# Shaping a nanobody against a BMC domain protein

The target is a BMC domain-containing protein from Chloroflexota, and the sequence used here may be just one domain of it.

Target sequence: MKGEQIMARTVGIIESRSLVDLMEATDRASKSADVRFVRYERIGEGRVATVMEGDIANLQIALEAARNGHHENGISTRLLTNVDPGLLGVFGLPGGKPWRW

The site spans a helix and a neighbouring strand, with exposed hydrophobic side chains bordered by charged ones. The binder is a 119-residue nanobody, numbered sequentially along its chain rather than by an antibody scheme.

Starting nanobody: QVQLQESGGGLVQAGGSLRLSCAASGSISSFDILGWYRQAPGKLRELVAAIVNDGSTYYADSVKGRFTISRDNAKNTVYLQMNSLKAEDTAVYYCNAWREVGRQFVPYWGQGTQVTVSS

This is the structural model for those sequences.
Amino acid sequence: MKGEQIMARTVGIIESRSLVDLMEATDRASKSADVRFVRYERIGEGRVATVMEGDIANLQIALEAARNGHHENGISTRLLTNVDPGLLGVFGLPGGKPWRW
Amino acid sequence: QVQLQESGGGLVQAGGSLRLSCAASGSISSFDILGWYRQAPGKLRELVAAIVNDGSTYYADSVKGRFTISRDNAKNTVYLQMNSLKAEDTAVYYCNAWREVGRQFVPYWGQGTQVTVSS
């Protein structure tokens, strides 16, 4: 009998072409709901992203807040469900370790 | 490896001004983002101001018009000029920088400097 279960994770992604706008949108998202910042990363084609983790309801609130900024710069968001915890390292550098605050 | 060291914090009356400095042990021109965060007791760390290597800046709504971030690449120093200070600005202020390594942005943090605004 196993004493614990590996929990699938829900991940929120905030995307932008502007790193400063991404930082602002991430700050709004973090203040609006109980979500955890994981990392910033470059995702190609001049775009950057924030990876966040939390439950689905909180991520939906946070991602809505990220989209509702004062910008014309095209903040986009995605919600990824059932993310294998081991794959969270794949969103970062080779080796996949999250940064400490 | 770059280290960041803040200075310039202290006690100041409401309405007063302070300038925070953040000295880097290496070139700040290599960072993609330089910024300041603050954390008051019992609260989450919040972004105050940032300057990106393309010159663009961000300010939290609570500090717009009162705070100015700037950089001096020759001195490897980042500044936060804080004017019209209010009691709600009381916090530990952290210098922060981000550099892209591979596809992740690596953060660097200072140790923090206390700013206390008395009424």
């Amino acid at each position: 009998m196993k004493g614990e279960q590996i929990m699938a994770r829900t991940v929120g992604i905030i995307e932008s072409r502007s790193l400063v706008d991404l930082m602002e949108a991430t700050d709004r998202a973090s203040k609006s709901a109980d979500v955890r910042f994981v990392r910033y990363e470059r995702i190609g084609e001049g775009r950057v992203a924030t990876v966040m983790e939390g439950d689905i309801a909180n991520l939906q609130i946070a991602l809505e807040a990220a989209r509702n900024g004062h910008h014309e710069n095209g903040i986009s968001t995605r919600l990824l469900t059932n993310v294998d915890p081991g794959l969270l390292g794949v969103f970062g550098l080779p080796g996949g370790k999250p940064w400490r605050w | 490896q770059v280290q960041l060291q803040e200075s310039g914090g202290g006690l100041v009356q409401a309405g007063g001004s302070l300038r925070l400095s953040c000295a880097a042990s290496g070139s700040i021109s290599s960072f993609d983002i330089l910024g300041w965060y603050r954390q008051a007791p019992g609260k989450l760390r919040e972004l105050v101001a940032a300057i990106v290597n393309d010159g663009s800046t961000y300010y939290a709504d609570s500090v717009k018009g009162r705070f100015t971030i700037s950089r001096d690449n020759a001195k490897n120093t980042v500044y936060l000029q804080m004017n019209s200070l209010k009691a709600e600005d009381t916090a530990v202020y952290y210098c922060n920088a981000w550099r892209e390594v591979g596809r992740q942005f690596v953060p660097y943090w200072g140790q923090g400097t206390q700013v206390t605004v008395s009424s």

At the outset, the binder's CDR1, CDR2 and framework meet the target's helix around Leu19, Val20 and Met23, while CDR3 runs along the target's strand at Tyr40 to Arg42. All structures and effects here come from comparing computed models, not from measurement. Each round mutates the current lead, the best binder so far, and is judged against it.

## Round 1: Val52Met

Problem: Val52 in CDR2 packs against the target's Val20. What does a longer, flexible methionine do?

Solution: Computed binding is essentially unchanged, and the starting design remains the lead. Met52 touches the same Val20, so the extra length seems to add little.

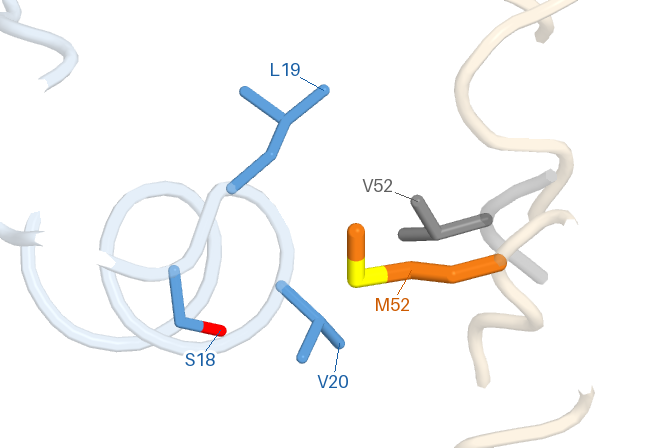
Val52Met beside the target's Ser18, Leu19 and Val20, with the old side chain gray, the new one orange and target residues blue. These views use one predicted model apiece and draw its polar contacts as dashes; only those that persist from model to model count as bonds in the text.

## Round 2: Gln104Asn

Problem: Gln104 in CDR3 rests on the target's Arg39. What if its amide side chain is one carbon shorter?

Solution: The modelled interface deteriorates, so glutamine stays. Asn104 only grazes the target's Arg39, Tyr40 and Glu41. The pose shifts, and the binder's Arg103 loses one hydrogen bond to the backbone of the target's Arg42. These changes do not establish a cause.

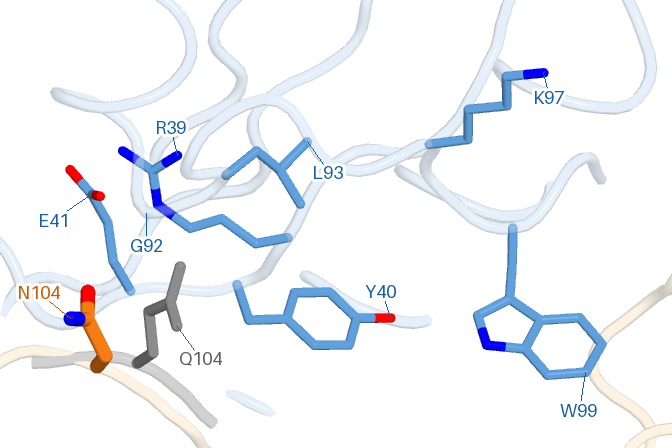
Gln104Asn near the target's Arg39, Tyr40 and Glu41.

## Round 3: Pro107Glu

Problem: Pro107 in CDR3 has no steady contact with the target. How does glutamate fare here?

Solution: It brings a large predicted loss and is dropped. The model finds no reliable pose. Proline restricts the backbone, so it may shape CDR3 even without touching the target.

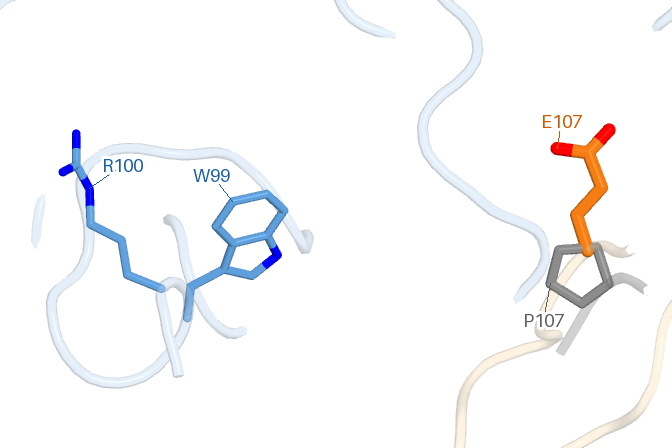
Pro107Glu with the target's Trp99 and Arg100.

## Round 4: Ile33Lys, Arg103Glu and Pro107Phe

Problem: Ile33 in CDR1 packs on the target's Leu19 and Met23, Arg103 hydrogen-bonds to the target's Arg42 backbone, and Pro107 makes no lasting contact. What follows from changing all three?

Solution: Computed binding goes down sharply, and the lead stands. With no dependable pose, no single mutation can be blamed, though lysine's charge would plausibly sit poorly against leucine and methionine.

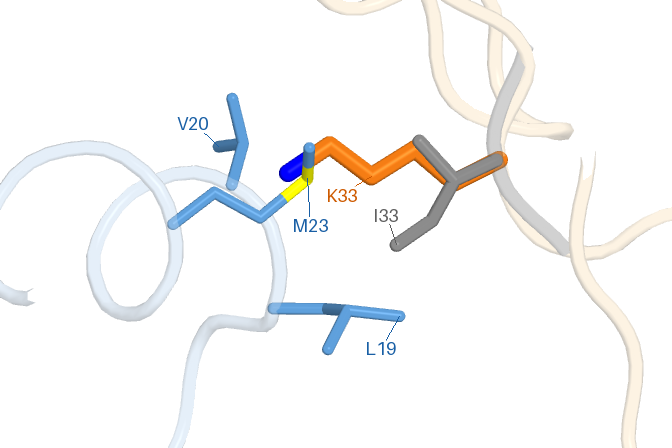
Ile33Lys, overlaid on the earlier pose, by the target's Leu19, Val20 and Met23.

## Round 5: Val52Ser

Problem: Val52 still sits against the target's Val20. What does a small, polar serine do?

Solution: The modelled interface improves, and this becomes the current lead. Ser52 only brushes Val20, and the pose shifts. The binder's Ile33 now reaches the target's Val20, its Tyr37 the target's Met23, and its Leu44 the target's Trp101. A smaller residue may let the nanobody settle better, although the first two contacts also appeared with methionine, without benefit.

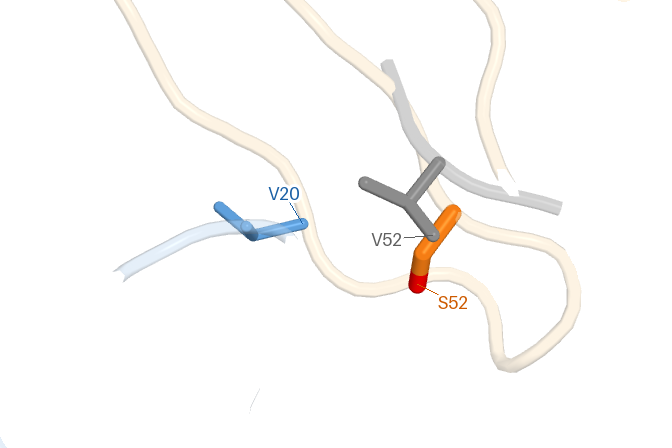
Val52Ser next to the target's Val20.

## Round 6: Asp32Leu, Ser52Arg and Tyr58Phe

Problem: Asp32 in CDR1 grazes the target's Leu19 and Arg42, Ser52 skims its Val20, and Tyr58 in CDR2 leans on its Glu24. How do leucine, arginine and phenylalanine fare together?

Solution: The predicted loss is large, and none is kept. No convincing pose emerges. A bulky, charged arginine beside Val20 is one suspect, but its effect is not isolated.

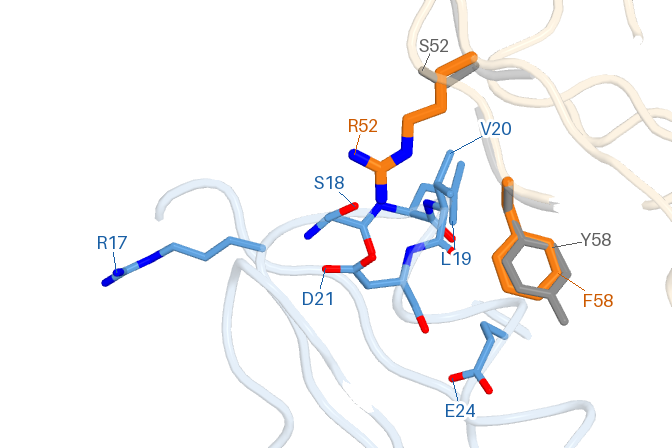
Tyr58Phe and Ser52Arg, overlaid on the earlier pose, near the target's Val20, Asp21 and Glu24.

## Round 7: Trp98Ile, Arg103His and Gln104Tyr

Problem: In CDR3, Trp98 packs on the target's Phe37, Tyr40 and Trp99, Arg103 pairs backbones with its Arg42, and Gln104 touches its Arg39. What does this triple mutation do?

Solution: The modelled interface deteriorates greatly, leaving the lead in place. His103 keeps the backbone bond, and Tyr104 touches the target's Arg39 and Glu41. Ile98 holds the target's Tyr40 but trades Phe37 and Trp99 for Met23. Framework contacts with the target's Met23 and Trp101 disappear, which may contribute.

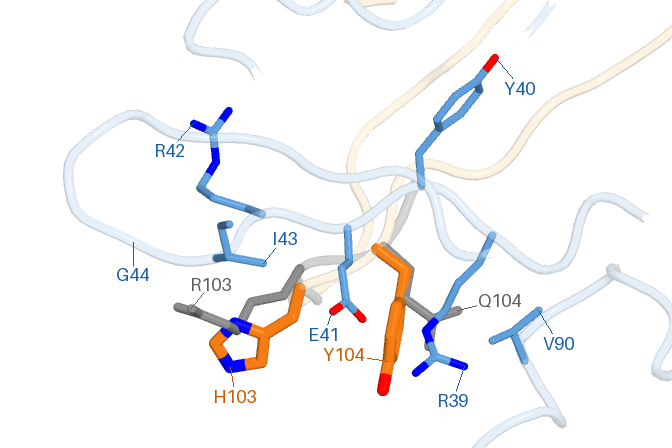
Gln104Tyr and Arg103His along the target's strand from Arg39 to Arg42.

## Round 8: Ile33Phe, Phe105Tyr and Pro107Lys

Problem: Ile33 covers the target's Leu19, Val20 and Met23. Phe105 in CDR3 nestles among the target's Leu19, Tyr40, Glu41, Arg42 and Val48, while Pro107 grazes its Leu93. What happens when all three grow?

Solution: Computed binding falls steeply, with no trustworthy pose, and the variant is discarded. Crowding at 33, a hydroxyl in a hydrophobic pocket and the missing proline are all possible causes.

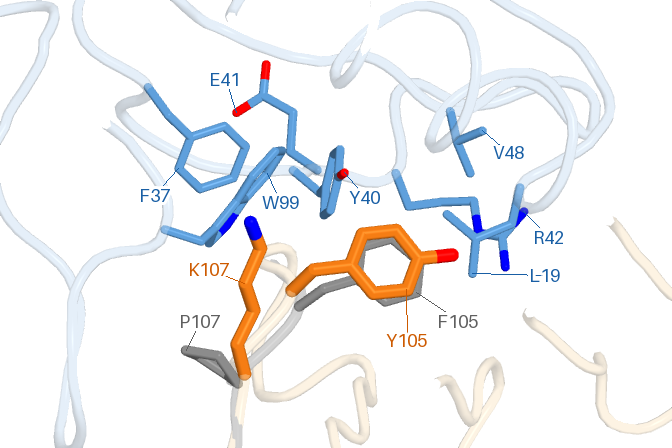
Phe105Tyr and Pro107Lys, overlaid on the earlier pose, with the target's Leu19, Tyr40, Val48 and Trp99.

## Round 9: Trp98Phe, Arg103Glu and Gln104Lys

Problem: Trp98 meets the target's aromatic Phe37, Tyr40 and Trp99, while Arg103 and Gln104 lie by its Arg42 and Arg39. What do a smaller ring and altered charges bring?

Solution: They bring a predicted loss, so the lead holds. Glu103 retains the backbone bond. Phe98 loses the target's Trp99, and framework contacts with the target's Trp99 and Trp101 vanish. Lys104 puts a positive charge near the target's Arg39, so repulsion may play a part.

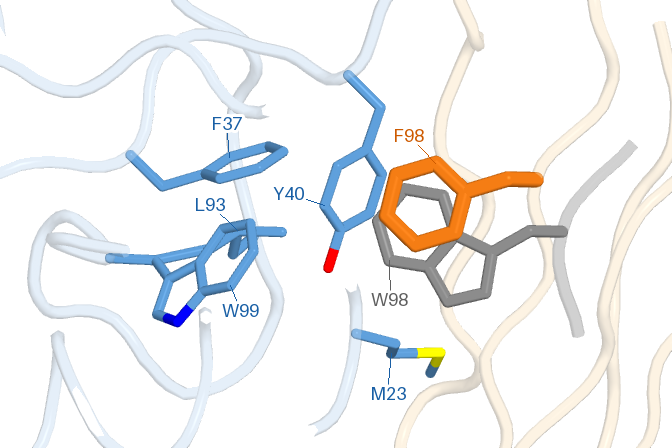
Trp98Phe among the target's Phe37, Tyr40 and Trp99.

## Round 10: Ile33Val, Asn96Ser and Phe105Val

Problem: Ile33 lies on the target's helix, Asn96 in CDR3 brushes its Met23, and Phe105 sits between its Leu19 and its strand. What happens when all three shrink?

Solution: The modelled interface deteriorates badly, and the mutations are set aside. No pose is reliable. Valine may be too small for the space Phe105 fills, though it is not tested alone.

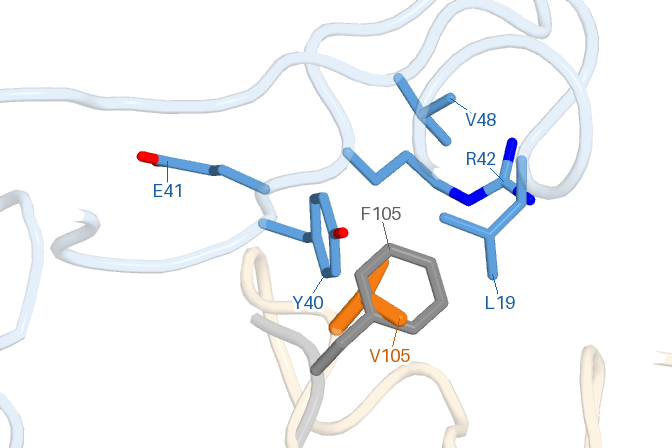
Phe105Val with the target's Leu19, Tyr40, Glu41, Arg42 and Val48.

## Round 11: Pro107Arg

Problem: Pro107 makes only glancing contact with the target's Leu93. What does a long, positive side chain do?

Solution: Another large predicted loss follows, again without a credible pose, and proline stays. Since both charges fare poorly, losing the proline ring probably matters more than the sign of the charge.

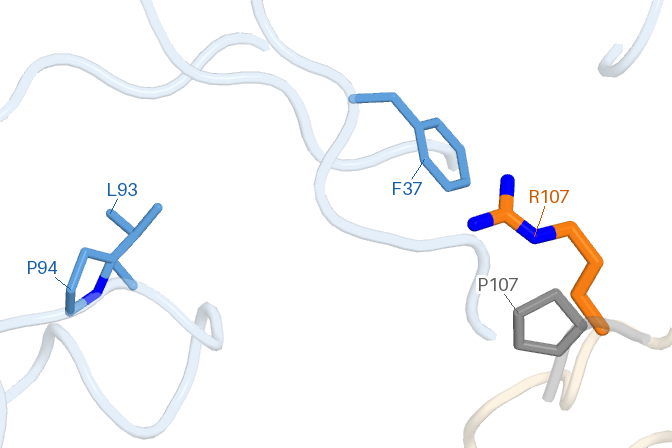
Pro107Arg near the target's Phe37, Leu93 and Pro94.

## Round 12: Tyr58Ala

Problem: Tyr58 packs against the target's Glu24. What if only a methyl group remains?

Solution: Computed binding goes up, making this the current lead. The pose shifts, with Ala58 against the target's Val20. The binder's Leu47 now packs on the target's Glu24 and its Glu46 on the target's Lys31, although Glu46 also nears the like-charged Asp27. Removing the ring probably lets the framework sit closer to the helix.

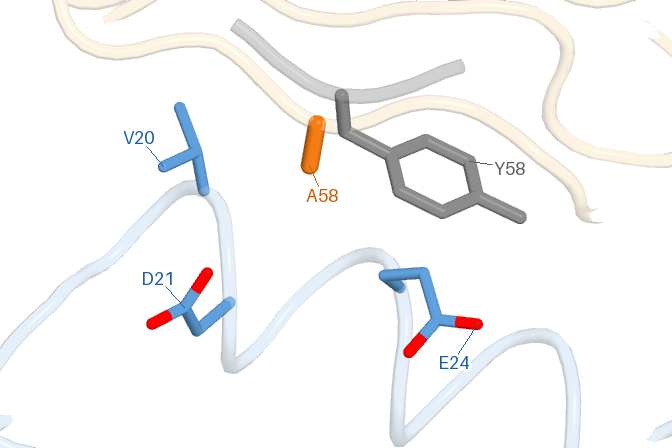
Tyr58Ala facing the target's Val20, Asp21 and Glu24.

## Round 13: Pro107Gln

Problem: In this pose, Pro107 has no steady target contact. How does uncharged glutamine compare?

Solution: The modelled interface deteriorates, and proline is retained. Gln107 finds no lasting partner either, and new contacts from the binder's Trp98 and Arg103 do not compensate. This again suggests that proline supports the loop's shape.

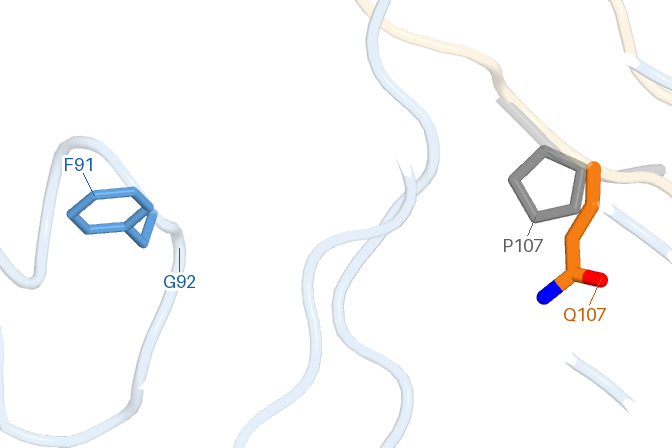
Pro107Gln with the target's Phe91 and Gly92.

## Round 14: Ile33Ala, Trp98Leu and Gln104Gly

Problem: Ile33 touches the target's Leu19, Val20 and Met23, Trp98 its Phe37 and Tyr40, and Gln104 its Arg39. What comes of making each smaller?

Solution: The result is a predicted gain, and all three enter the current lead. In a shifted pose, Leu98 packs on the target's Leu19, Met23, Tyr40 and Trp101. Ala33 keeps only Leu19, Gly104 scarcely meets the strand, and the binder's Ala50 gains the target's Val20. Less bulk may allow closer hydrophobic packing, but the credit belongs to the set.

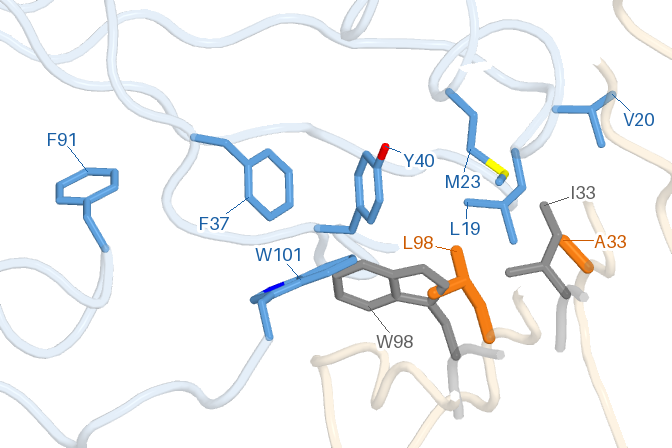
Trp98Leu and Ile33Ala among the target's Leu19, Met23, Tyr40 and Trp101.

## Round 15: Asp32Asn

Problem: Asp32 lightly touches the target's Leu19 and Arg42. Does removing its charge matter?

Solution: Computed binding holds level, and the lead is unchanged. Asn32 makes the same faint contacts, suggesting that the charge contributes little.

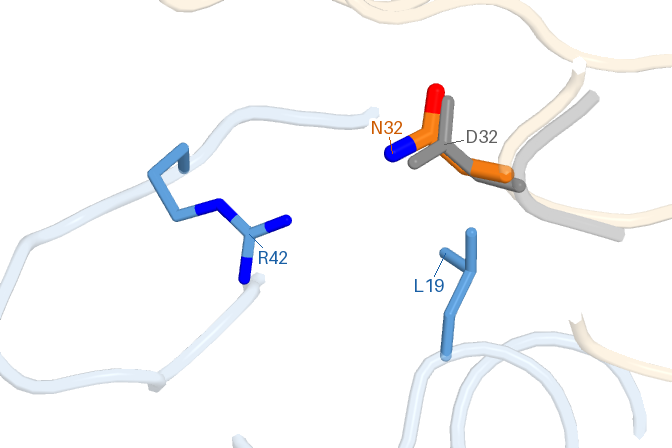
Asp32Asn near the target's Leu19 and Arg42.

## Round 16: Asn96Gly, Arg103Gly and Phe105Leu

Problem: Asn96 grazes the target's Met23. Arg103 now forms a salt bridge with the target's Glu41 alongside its backbone bond to Arg42, and Phe105 still occupies its pocket. What do two glycines and a leucine do?

Solution: Computed binding goes down, so none is adopted. Gly96 has no steady contact, and Gly103 loses both bonds. Leu105 stays on the strand but misses the target's Leu19 and Val48. A looser loop and an underfilled pocket may outweigh a new salt bridge from the binder's Asp32 to the target's Arg42.

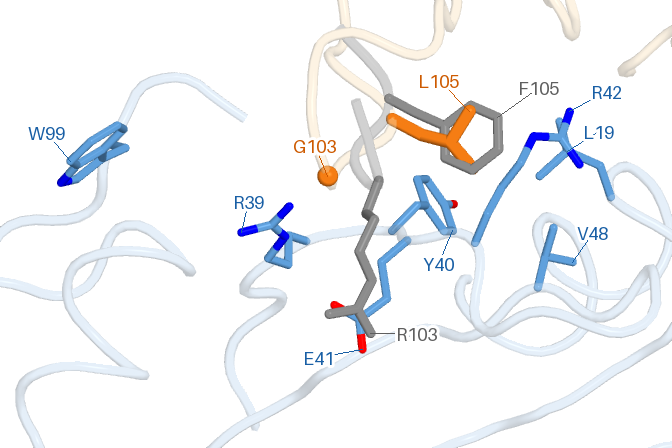
Phe105Leu and Arg103Gly with the target's Leu19, Glu41, Arg42 and Val48.

## Round 17: Gly104Val

Problem: Gly104 only skims the target's Tyr40 and Glu41. What does a branched side chain do?

Solution: The modelled interface is about the same, and glycine stays. Val104 packs on the target's Arg39, a contact that apparently offers little net benefit.

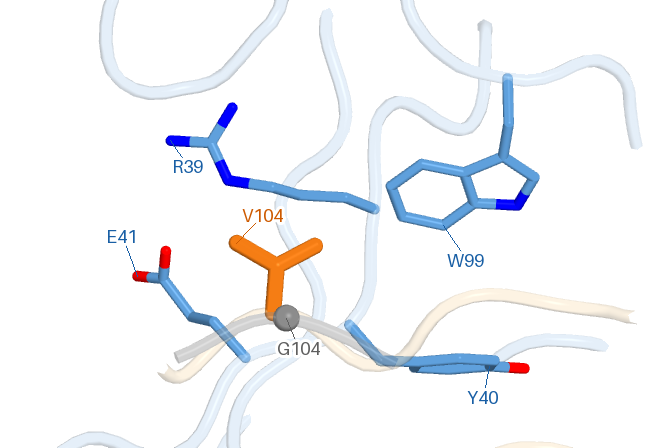
Gly104Val beside the target's Arg39, Tyr40 and Glu41.

## Round 18: Arg103His

Problem: Arg103 bonds to the target's Glu41 through its side chain and to Arg42 through its backbone. How does histidine compare?

Solution: There is no clear predicted change, and arginine remains. His103 loses the salt bridge but keeps the backbone bond, while the binder's Tyr37 gains the target's Trp101. The salt bridge therefore seems dispensable.

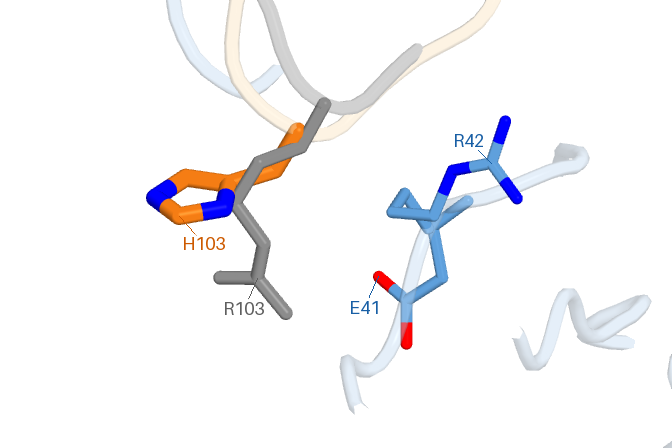
Arg103His next to the target's Glu41 and Arg42.

## The resulting design

The best design overall comes from round 14 and carries Ile33Ala, Val52Ser, Tyr58Ala, Trp98Leu and Gln104Gly. It shows a large predicted gain over the start, with a confidently modelled interface.

Final nanobody: QVQLQESGGGLVQAGGSLRLSCAASGSISSFDALGWYRQAPGKLRELVAAISNDGSTAYADSVKGRFTISRDNAKNTVYLQMNSLKAEDTAVYYCNALREVGRGFVPYWGQGTQVTVSS

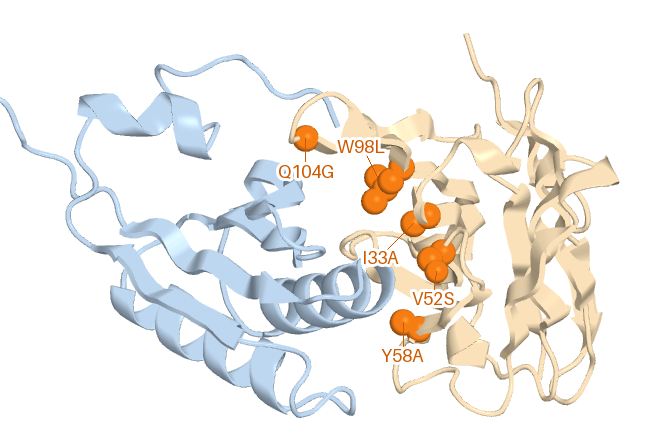
The whole final complex, with the target pale blue, the binder pale orange and the side chains that differ from the start as orange spheres.

## What this target wants

The predictions favor hydrophobic cover for the target's Leu19, Val20, Met23, Tyr40 and Trp101. The binder supplies it mainly through Leu98 and the aromatic Phe105, supported by Tyr37, Leu47, Ala50 and Trp109. Every variant replacing Phe105 fares worse, though always alongside other mutations.

Facing the helix, the models prefer small side chains. Serine at 52 and alanine at 58 each help alone, and alanine at 33 belongs to a favorable set. In CDR3, they favor proline at 107, which finally rests on the target's Trp99 and Trp101, and a backbone hydrogen bond from 103 to the target's Arg42. Salt bridges line the edges, from the binder's Glu46, Asp61 and Glu100 to the target's Lys31, Arg28 and Arg42 respectively, but their value is untested.

The predictions argue most clearly against replacing Pro107, and also against asparagine at 104, where glycine and valine are about equal. On weaker evidence from combined mutations, they discourage bulk or charge at 33, arginine at 52 and a positive charge beside the target's Arg39.